# Side-chain swaps in an antibody against a Mycoplasma ovis PLD domain protein

The target was a restriction endonuclease PLD domain-containing protein from Mycoplasma ovis, and the sequence used may be one domain of it. Its binding site was largely helical, with contributions from strands and loops, and mixed hydrophobic side chains with many charged and polar ones.

Target sequence: MEDEVLVTSICTFLEEQEQELLNDRFREELKKSDRLEISVGFCSYESLRELEKLILQMNIKKVCVILGMYYFNGFPEPLHKFTLEMNERWMKAGIGEIRLVHAWKYHVKLYCFFRNNQIFSAIFGSPNLSFLTERPVNHKAQKEMACLIKEPKNSQVFQNI

Starting antibody Fv: VH: EVQLVESGGGLVQPGGSLRLSCAASGFTLDDYSIHWVRQAPGKGLEWVAYIFTYIDSTDYADSVKGRFTISADTSKNTAYLQMNSLRAEDTAVYYCSRPKTPLTSVGYFAYWGQGTLVTVSS VL: DIQMTQSPSSLSASVGDRVTITCRASQAIDKYLAWYQQKPGKAPKLLIYAASKLQSGVPSRFSGSGSGTDFTLTISSLQPEDFATYYCQSSYKGATFGQGTKVEIK

Backbone model:
Amino acid sequence: MEDEVLVTSICTFLEEQEQELLNDRFREELKKSDRLEISVGFCSYESLRELEKLILQMNIKKVCVILGMYYFNGFPEPLHKFTLEMNERWMKAGIGEIRLVHAWKYHVKLYCFFRNNQIFSAIFGSPNLSFLTERPVNHKAQKEMACLIKEPKNSQVFQNI
Amino acid sequence: EVQLVESGGGLVQPGGSLRLSCAASGFTLDDYSIHWVRQAPGKGLEWVAYIFTYIDSTDYADSVKGRFTISADTSKNTAYLQMNSLRAEDTAVYYCSRPKTPLTSVGYFAYWGQGTLVTVSS
Amino acid sequence: DIQMTQSPSSLSASVGDRVTITCRASQAIDKYLAWYQQKPGKAPKLLIYAASKLQSGVPSRFSGSGSGTDFTLTISSLQPEDFATYYCQSSYKGATFGQGTKVEIK
């Protein structure tokens, strides 16, 4: 199993241990990708802007973002307007879409990376998109963790999700 | 009607500098990336650089990194290629080009200018 | 980086001939490939995008096929105006052109 543990920030006031930043690894996996599928509960304006920048800069051909909690929890008006405008731009350009899950409360945080119509890695864990804009070193904030799953078609853990 | 018009080519000595312009009409630079592609006499097409102002992104071919700088003035709807430390192998017709669709850093180049010739010779 | 290799480098053909030009990518690029036609002294003209889709205003005798690493441009019945140089281009990650194929009158 080639699973790896990722953290949203390096904790500098604790004994150093092997820590790999989720932000750095997400960007590394995205760079190798031509398609991205994301499921998160919530997002921020800043994280969506950064995601769009990365997608366009890395020439990602298809993107799907699923937001799992806003249908039930309410969608703040400025963020909702921004998200609708971004979705419209993506759909018009043929590069992707942003979906709201309205049938279930959808708490899954999953980031799937594809190349040539095949998934080659996935990140699963607690982080929403805010990691894209977080500092790499955090002295006081909560640390969140995720697991990278290489070749998820072959992983029993990924198949059970 | 989408149009791209290059200007600023000419004869320059090795080590010299030159600035090319790509004036765009029929669309705004805010929505589309702009690319420079060059063609040495009798040779094929070589991608040189792009600018994509929507995401403040630029990139360069290894052959020109550190010597060429791409920029844009959105108020004039014009992209620029500043070429410094010119070499004989930079001699080429320089085209500016735009992808078919918006919101792509690299796409299918549907629109091209007429080209402007740069000759680097002593 | 993705490298694009065209075959042949040149060919001679007669009006009416069926002409095929191939392009090979150094890694899989799905269908993110374009074909261009260039006549002497002119800018390139987009013929085919997304490997097989015909650009507006391009005659139907032009067609493209392939995916992954191997791509083909076909001219079903060569016309006098089709004598030109043809380039493939990957749009998968960066912009990379093949070296060109010159189609000459026999």
């Amino acid at each position: 199993m080639e699973d790896e543990v990722l953290v949203t920030s390096i904790c500098t006031f604790l004994e150093e241990q092997e820590q790999e930043l989720l932000n750095d690894r997400f960007r590394e996996e995205l760079k190798k990708s031509d398609r991205l599928e994301i499921s998160v509960g919530f997002c921020s304006y800043e994280s969506l802007r950064e995601l769009e920048k990365l997608i366009l800069q890395m020439n990602i051909k298809k993107v799907c973002v699923i937001l799992g909690m806003y249908y039930f929890n309410g969608f703040p008006e400025p963020l909702h307007k921004f998200t609708l405008e971004m979705n419209e731009r993506w759909m018009k350009a043929g590069i992707g879409e942003i979906r709201l899950v309205h049938a279930w409360k959808y708490h899954v945080k999953l980031y799937c990376f594809f190349r040539n119509n095949q998934i080659f890695s996935a990140i699963f864990g607690s982080p929403n998109l805010s990691f894209l804009t977080e500092r790499p070193v955090n002295h006081k904030a909560q640390k969140e963790m995720a697991c990278l799953i290489k070749e998820p078609k072959n992983s029993q853990v990924f198949q059970n999700i | 009607e989408v149009q791209l018009v290059e200007s600023g080519g000419g004869l320059v000595q090795p080590g010299g500098s030159l600035r090319l312009s790509c004036a765009a009409s029929g669309f705004t630079l805010d929505d589309y990336s702009i690319h420079w592609v060059r063609q040495a006499p009798g040779k094929g097409l070589e991608w040189v650089a792009y600018i994509f102002t929507y995401i403040d992104s630029t990139d360069y071919a290894d052959s020109v990194k550190g010597r060429f700088t791409i920029s844009a003035d959105t108020s004039k709807n014009t992209a620029y290629l500043q070429m410094n430390s010119l070499r004989a192998e930079d001699t080429a017709v320089y085209y500016c080009s735009r992808p078919k669709t918006p919101l792509t850093s690299v796409g299918y180049f549907a629109y091209w200018g007429q080209g402007t010739l740069v000759t680097v010779s002593s | 980086d993705i490298q694009m290799t065209q075959s042949p480098s040149s060919l001679s053909a007669s009006v009416g001939d069926r002409v095929t030009i191939t392009c090979r990518a150094s890694q899989a690029i799905d269908k993110y490939l374009a074909w261009y036609q260039q006549k002497p002294g002119k800018a390139p003209k987009l013929l085919i995008y997304a490997a097989s889709k015909l650009q507006s205003g391009v005659p139907s005798r032009f067609s493209g096929s392939g995916s992954g690493t191997d791509f083909t441009l076909t001219i079903s019945s060569l016309q006098p105006e089709d004598f030109a140089t043809y380039y493939c281009q990957s749009s998968y990650k960066g912009a990379t052109f093949g070296q060109g194929t010159k189609v000459e009158i026999k």

All structures and binding outcomes were predicted by computation, and none was measured in an experiment. Antibody residues are marked VH or VL, and unmarked residues belong to the target. Numbering runs sequentially along each chain. Each trial was built on and compared with the best design so far, called the reference.

## Trial 1: VH P102Y/L103I/S105A

With VH P102Y/L103I/S105A, the antibody was predicted to bind more tightly, and it became the reference. In CDR-H3, VH Pro102 had only grazed Ala93, whereas tyrosine lay against Arg89, Lys92 and Ala93. VH Ile103 kept leucine's contacts with Leu56, Arg89 and Ala93, while VH Ala105 gave up serine's hydrogen bond to the Leu56 backbone. An aromatic ring can rest on the long stems of arginine and lysine, a plausible source of the gain, although no swap was tested alone.

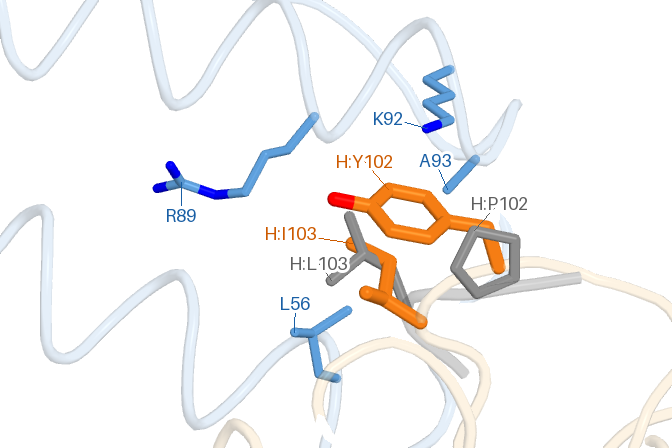
VH L103I and P102Y beside Leu56, Arg89, Lys92 and Ala93, with old side chains gray, new ones orange and target residues blue. Here and below, any dashes link polar atoms that lie close in one sampled model; the text counts only contacts that most of the models share.

## Trial 2: VH T104I and VL G94E

Predicted binding tightened with VH T104I and VL G94E, and both were carried forward. VH Thr104 had brushed Asn59, and isoleucine brushed Ile95 instead. Neither glycine nor glutamate at VL position 94, in CDR-L3, held a lasting target contact, and VL Lys93 lost its hydrogen bond to the Lys31 backbone. These contacts did not explain the improvement.

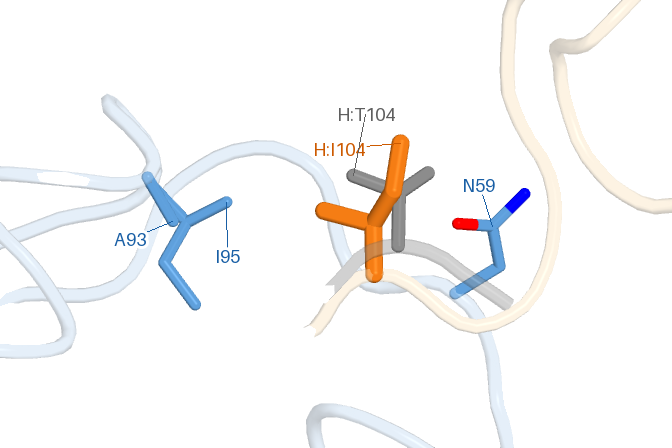
VH T104I near Asn59, Ala93 and Ile95.

## Trial 3: VH T101S/Y102L/A105S

The VH T101S/Y102L/A105S variant was predicted to bind far more weakly and was dropped. VH Ser101 lost the contact that threonine had made with Ala93. VH Leu102 only just reached Ala93, leaving behind tyrosine's packing against Arg89 and Lys92. VH Ser105 restored the hydrogen bond to the Leu56 backbone, which apparently could not make up for the packing lost along CDR-H3.

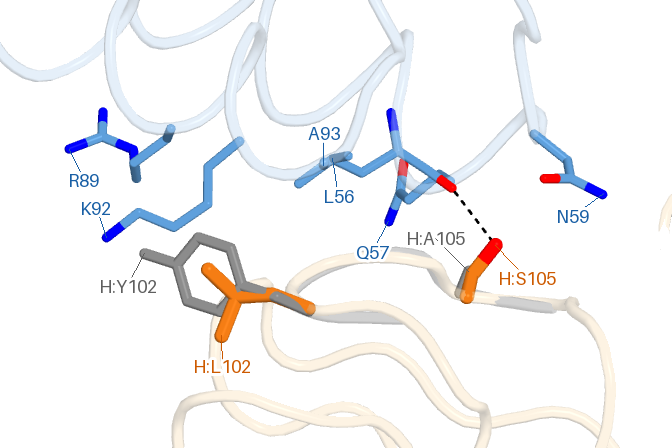
VH Y102L and A105S with Leu56, Gln57, Asn59, Arg89, Lys92 and Ala93.

## Trial 4: VH S57F

The single swap VH S57F gave a new reference that was predicted to bind more tightly. Serine at this CDR-H2 position had scarcely met the target's Gln57, whereas phenylalanine packed against it. The larger side chain probably closed a gap, since even a polar residue such as glutamine offers methylene groups and a flat amide for a ring to cover.

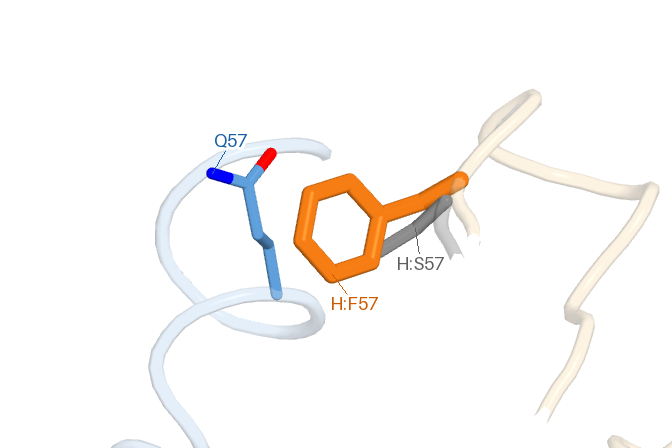
VH S57F next to the target's Gln57.

## Trial 5: VH F57S/Y102P

Restoring two starting residues through VH F57S/Y102P weakened predicted binding, so the reference stood. Ring packing against Gln57, Arg89 and Lys92 gave way to faint contacts with Gln57 and Ala93. Elsewhere, VH Phe52 came off Leu56, and the VH Val106 backbone lost its hydrogen bond to Asn59. The result was consistent with useful roles for both rings but did not separate them.

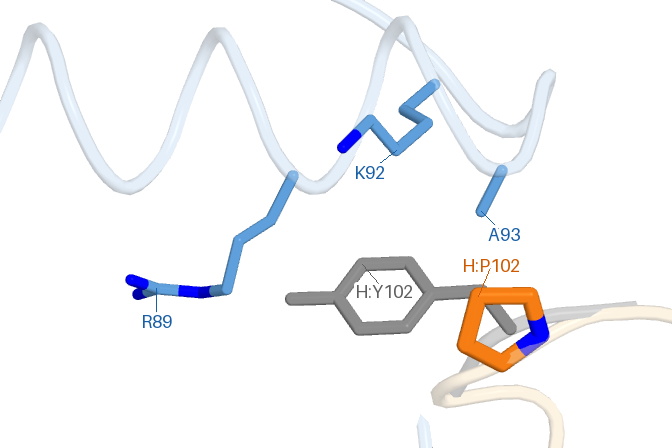
VH Y102P alongside Arg89, Lys92 and Ala93.

## Trial 6: VH I103L/I104R

VH I103L/I104R left predicted binding about the same and was not kept. VH Leu103 covered Leu56, Arg89 and Ala93 as isoleucine had. VH Arg104 replaced glancing contacts with hydrogen bonds to the Ile60 and Lys61 backbones. VH Tyr102 gained packing against Ala93 and VL Lys93 bonded to the Lys31 backbone again, but VH Val106 lost its bond to Asn59. The cost of ordering and desolvating an arginine may have helped cancel the gains.

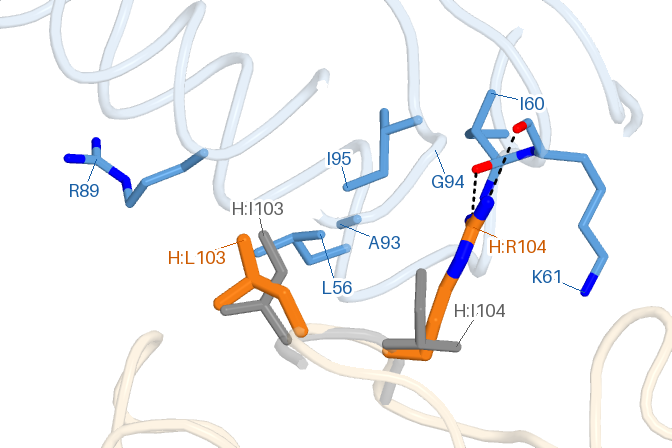
VH I103L and I104R among Leu56, Ile60, Lys61, Arg89, Ala93 and Ile95.

## Trial 7: VH F52W and VL Y32L/Y92F

A design carrying VH F52W and VL Y32L/Y92F was predicted to bind much more weakly and was discarded. It could not be placed reliably on the target, so its contacts were unknown. In the reference, VH Phe52 rested on Leu56, VL Tyr32 of CDR-L1 lay against Lys61, and VL Tyr92 of CDR-L3 hydrogen-bonded to Asp34. Added bulk, a lost ring or a missing hydroxyl could each have contributed.

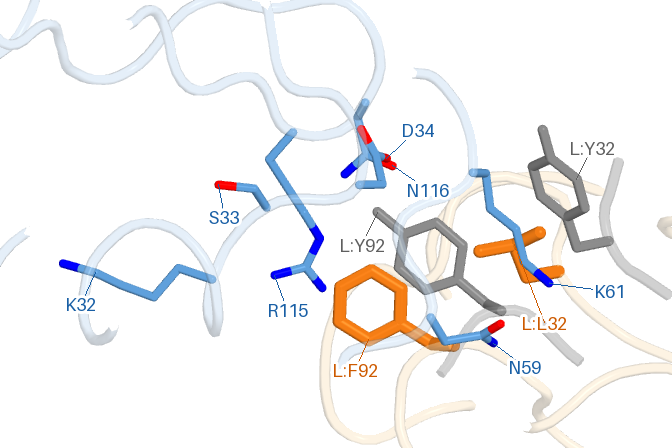
VL Y92F and Y32L with Asp34, Asn59, Lys61 and Arg115.

## Trial 8: VH Y50P/I55R

Predicted binding fell sharply with VH Y50P/I55R, and neither swap was retained. No dependable model of the complex emerged. VH Tyr50 had only skimmed Gln57, but proline removes a backbone NH and might have distorted CDR-H2. VH Ile55 had nestled against Lys53, Leu56 and Gln57, where arginine could have disturbed the packing and brought positive charge near Lys53.

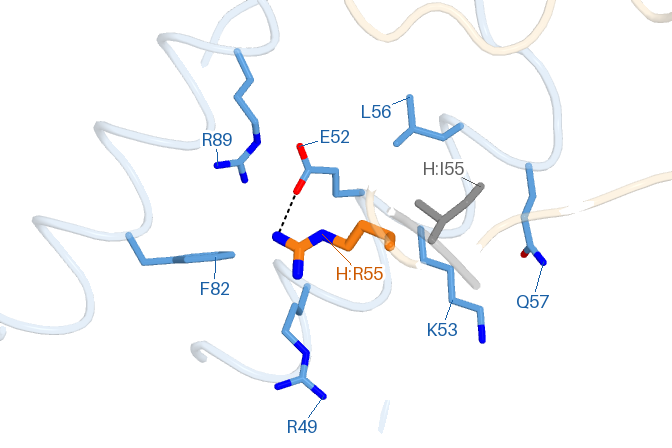
VH I55R with target residues including Glu52, Lys53, Leu56 and Gln57.

## Trial 9: VH I103Y

With VH I103Y, the antibody was predicted to bind about as tightly as the reference, which kept isoleucine. Tyrosine preserved the contacts with Leu56, Arg89 and Ala93, extended to Glu52, Trp90 and Ile95, and hydrogen-bonded to Glu52 and Trp90. VH Ile104 also settled against Ala93, but VH Phe52 lost its packing against Leu56. The position apparently had room for a ring, though the extra contacts brought no net benefit.

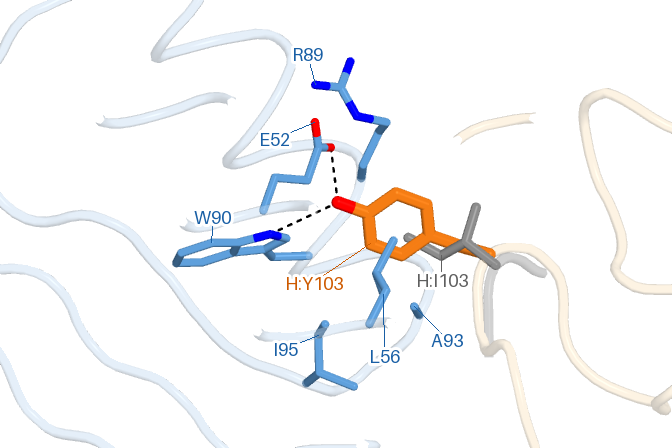
VH I103Y among Glu52, Leu56, Arg89, Trp90, Ala93 and Ile95.

## Trial 10: VH Y54F and VL Y92N

Combining VH Y54F with VL Y92N gave a design predicted to bind more weakly, and it was set aside. In CDR-H2, VH Phe54 still covered Leu56 and Arg89 but lost tyrosine's hydrogen bonds to Glu52 and Arg89 and its packing against Glu52. VL Asn92 kept a hydrogen bond to Asp34, without the ring packing or the backbone bonds to Asn59 and Lys61. VL Lys93 also lost its backbone bond to Asn59. New contacts elsewhere, including a VL Ala28 backbone bond to Arg115, evidently did not compensate.

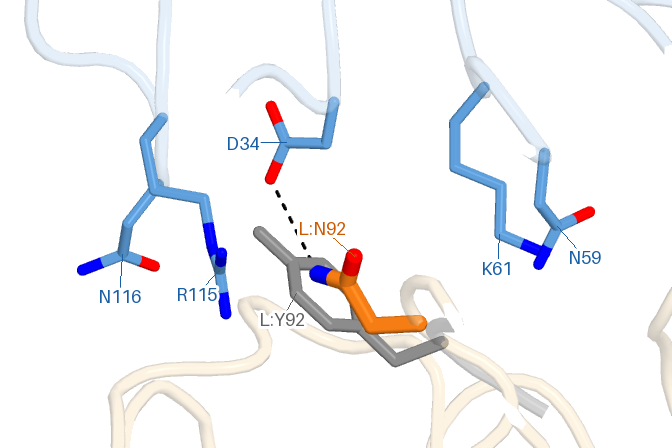
VL Y92N near Asp34, Asn59, Lys61, Arg115 and Asn116.

## Trial 11: VH I103E and VL Y32D

VH I103E with VL Y32D made predicted binding far weaker, leaving the reference in place. The bound arrangement was too uncertain to read. VH Ile103 had sat against Leu56, Arg89 and Ala93, and VL Tyr32 against Lys61. Acids might seem natural partners for arginine and lysine, but these residues probably served as packing surfaces, and burying a carboxylate beside Leu56 would be costly.

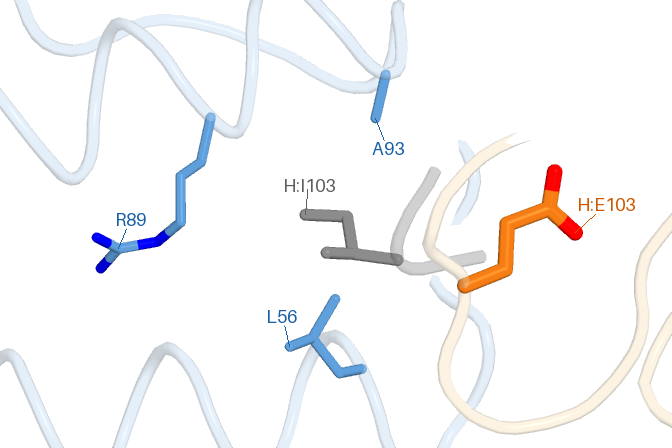
VH I103E beside Leu56, Arg89 and Ala93.

## Trial 12: VH F52Y/F57N/Y102P

The triple swap VH F52Y/F57N/Y102P greatly weakened predicted binding and was rejected. It yielded no trustworthy structure of the complex. The swaps removed the rings that had covered Gln57, Arg89 and Lys92, and added a hydroxyl to the ring facing Leu56. Trial 5 had removed the same rings with less harm, suggesting an added penalty from VH Tyr52, VH Asn57 or the combination.

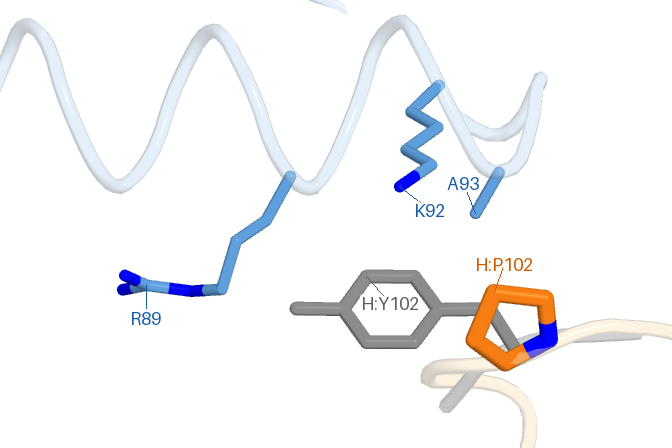
VH Y102P shown with Arg89, Lys92 and Ala93.

## Trial 13: VH Y54D/I103L and VL Y32L

After VH Y54D/I103L and VL Y32L, the antibody was predicted to bind far more weakly, so the reference was unchanged. Its position on the target was unresolved. VH Asp54 would have put negative charge near Glu52, formerly tyrosine's hydrogen-bond partner, while VL Leu32 removed the ring beside Lys61. Both were likelier causes than VH Leu103, which had been accommodated in trial 6.

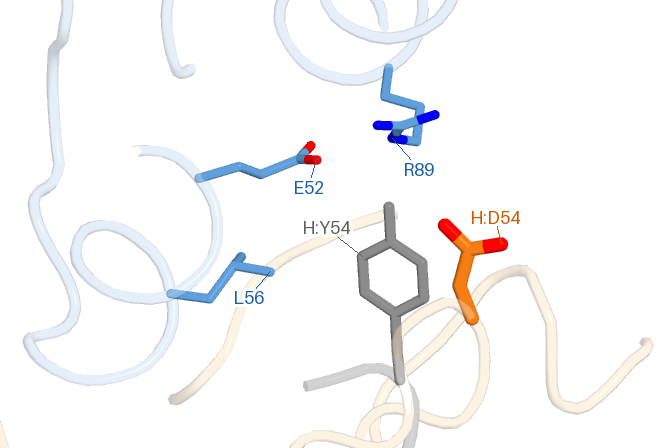
VH Y54D next to Glu52, Leu56 and Arg89.

## Trial 14: VH Y54M

VH Y54M made little difference to predicted binding and was not adopted. Methionine kept the packing against Leu56 and Arg89 while giving up contact with Glu52 and the hydrogen bond to Arg89. This suggested that nonpolar coverage mattered more here than tyrosine's hydroxyl, and that the loss in trial 10 may have come mainly from the VL swap.

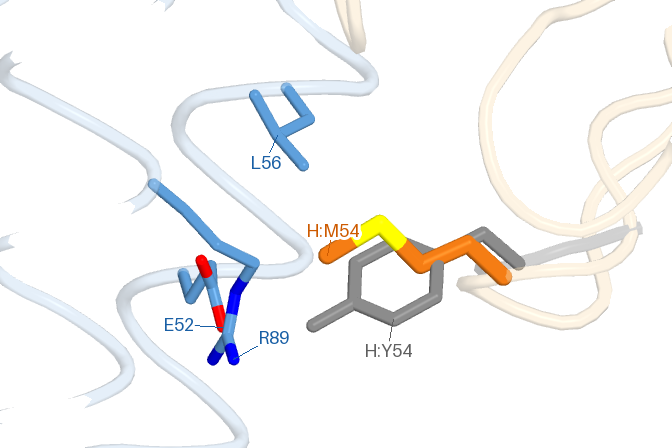
VH Y54M with Glu52, Leu56 and Arg89.

## Trial 15: VL Y92S

The VL Y92S variant was predicted to bind more weakly, and tyrosine stayed. Serine retained the backbone bond to Asn59 but lost the one to Lys61, along with the packing and hydrogen bond at Asp34. VH Tyr54 also disengaged from Glu52. Gains elsewhere, such as VL Ala28 against Asn116 and a VH Val106 backbone bond to Lys61, seemingly could not replace the reach of tyrosine.

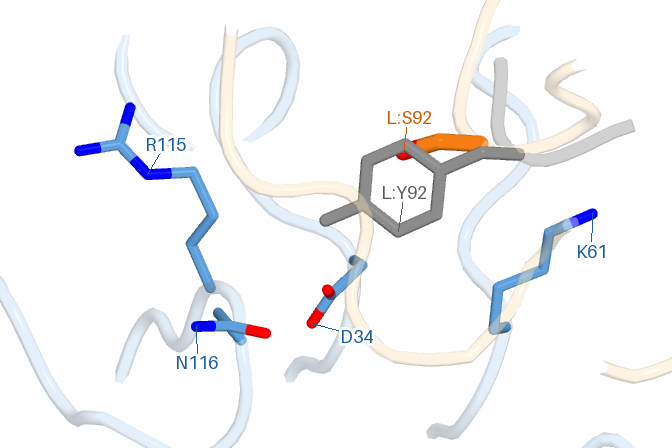
VL Y92S beside Asp34, Lys61, Arg115 and Asn116.

## Trial 16: VL Y92E

Weaker binding was predicted for VL Y92E, which was not carried forward. Glutamate kept the backbone bond to Asn59 and formed a salt bridge with Arg115, but placed negative charge close to Asp34, tyrosine's former partner. The backbone bond to Lys61 disappeared, as did that from VL Lys93 to Asn59. Repulsion and lost contacts probably outweighed the salt bridge.

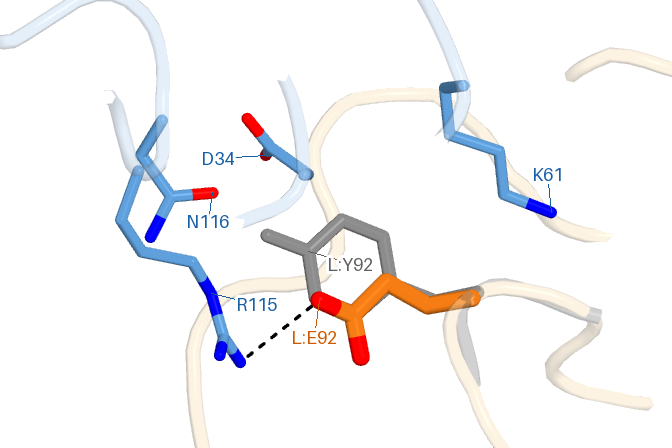
VL Y92E near Asp34, Lys61, Arg115 and Asn116.

## Trial 17: VL Y32S/Y92F

With VL Y32S/Y92F, the design was predicted to bind more weakly, and the reference held. VL Ser32 hardly reached Lys61, where tyrosine had packed. VL Phe92 lay against Asp34 and Arg115 and kept its backbone bond to Asn59, but no longer hydrogen-bonded to Asp34 or Lys61. VL Lys93 lost its backbone bond to Asn59. Either the missing ring or the missing hydroxyl, or both, could have been responsible.

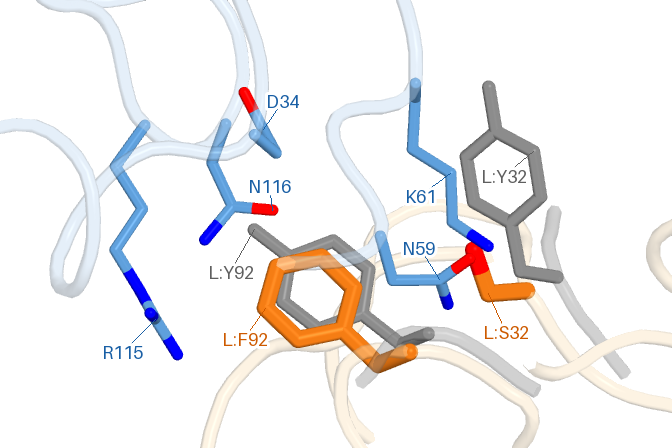
VL Y92F and Y32S with Asp34, Asn59, Lys61, Arg115 and Asn116.

## The final design: VH S57F/P102Y/L103I/T104I/S105A and VL G94E

The best design was the one reached in trial 4, which included the swaps from trials 1 and 2. It was predicted to bind far more tightly than the starting antibody, and its interface was modelled with confidence.

Final sequence: VH: EVQLVESGGGLVQPGGSLRLSCAASGFTLDDYSIHWVRQAPGKGLEWVAYIFTYIDFTDYADSVKGRFTISADTSKNTAYLQMNSLRAEDTAVYYCSRPKTYIIAVGYFAYWGQGTLVTVSS VL: DIQMTQSPSSLSASVGDRVTITCRASQAIDKYLAWYQQKPGKAPKLLIYAASKLQSGVPSRFSGSGSGTDFTLTISSLQPEDFATYYCQSSYKEATFGQGTKVEIK

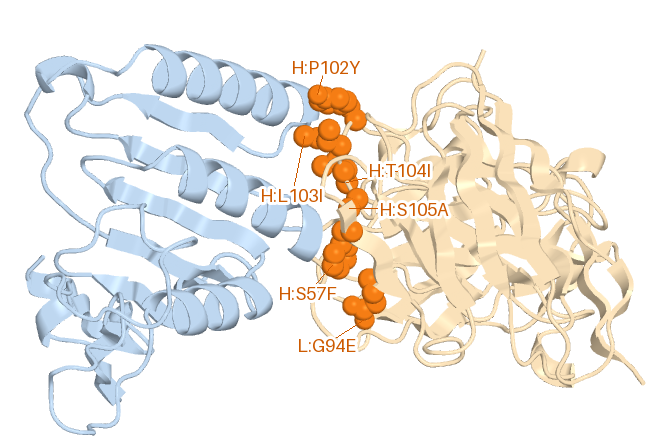
The whole final complex, with the target pale blue, the antibody pale orange and side chains that differ from the start as orange spheres.

## What this target wants from a binder

On VH, the predictions favored hydrophobic and aromatic coverage of the target's helices. VH Phe52, Tyr54, Ile55 and Ile103 gathered around Leu56, while VH Thr101 met Ala93. VH Phe57 against Gln57 was the only gain isolated by a single swap, and support for VH Tyr102 over Arg89 and Lys92 came from combined swaps. VH position 54 accepted tyrosine or methionine, and VH position 103 accepted isoleucine, leucine or tyrosine.

On VL, the predictions favored tyrosine at position 92, where it both packed against and hydrogen-bonded to Asp34, with the CDR-L3 backbone bonded to Asn59 and Lys61. VL Tyr32 against Lys61 also appeared worth keeping, though it was never changed alone.

The predictions disfavored serine or glutamate at VL position 92. Less directly, combined swaps argued against charged residues at VH positions 54, 55 and 103 or VL position 32, proline at VH position 50, and larger rings at VH position 52. Extra hydrogen bonds or a salt bridge did not ensure tighter predicted binding, especially when existing packing was given up.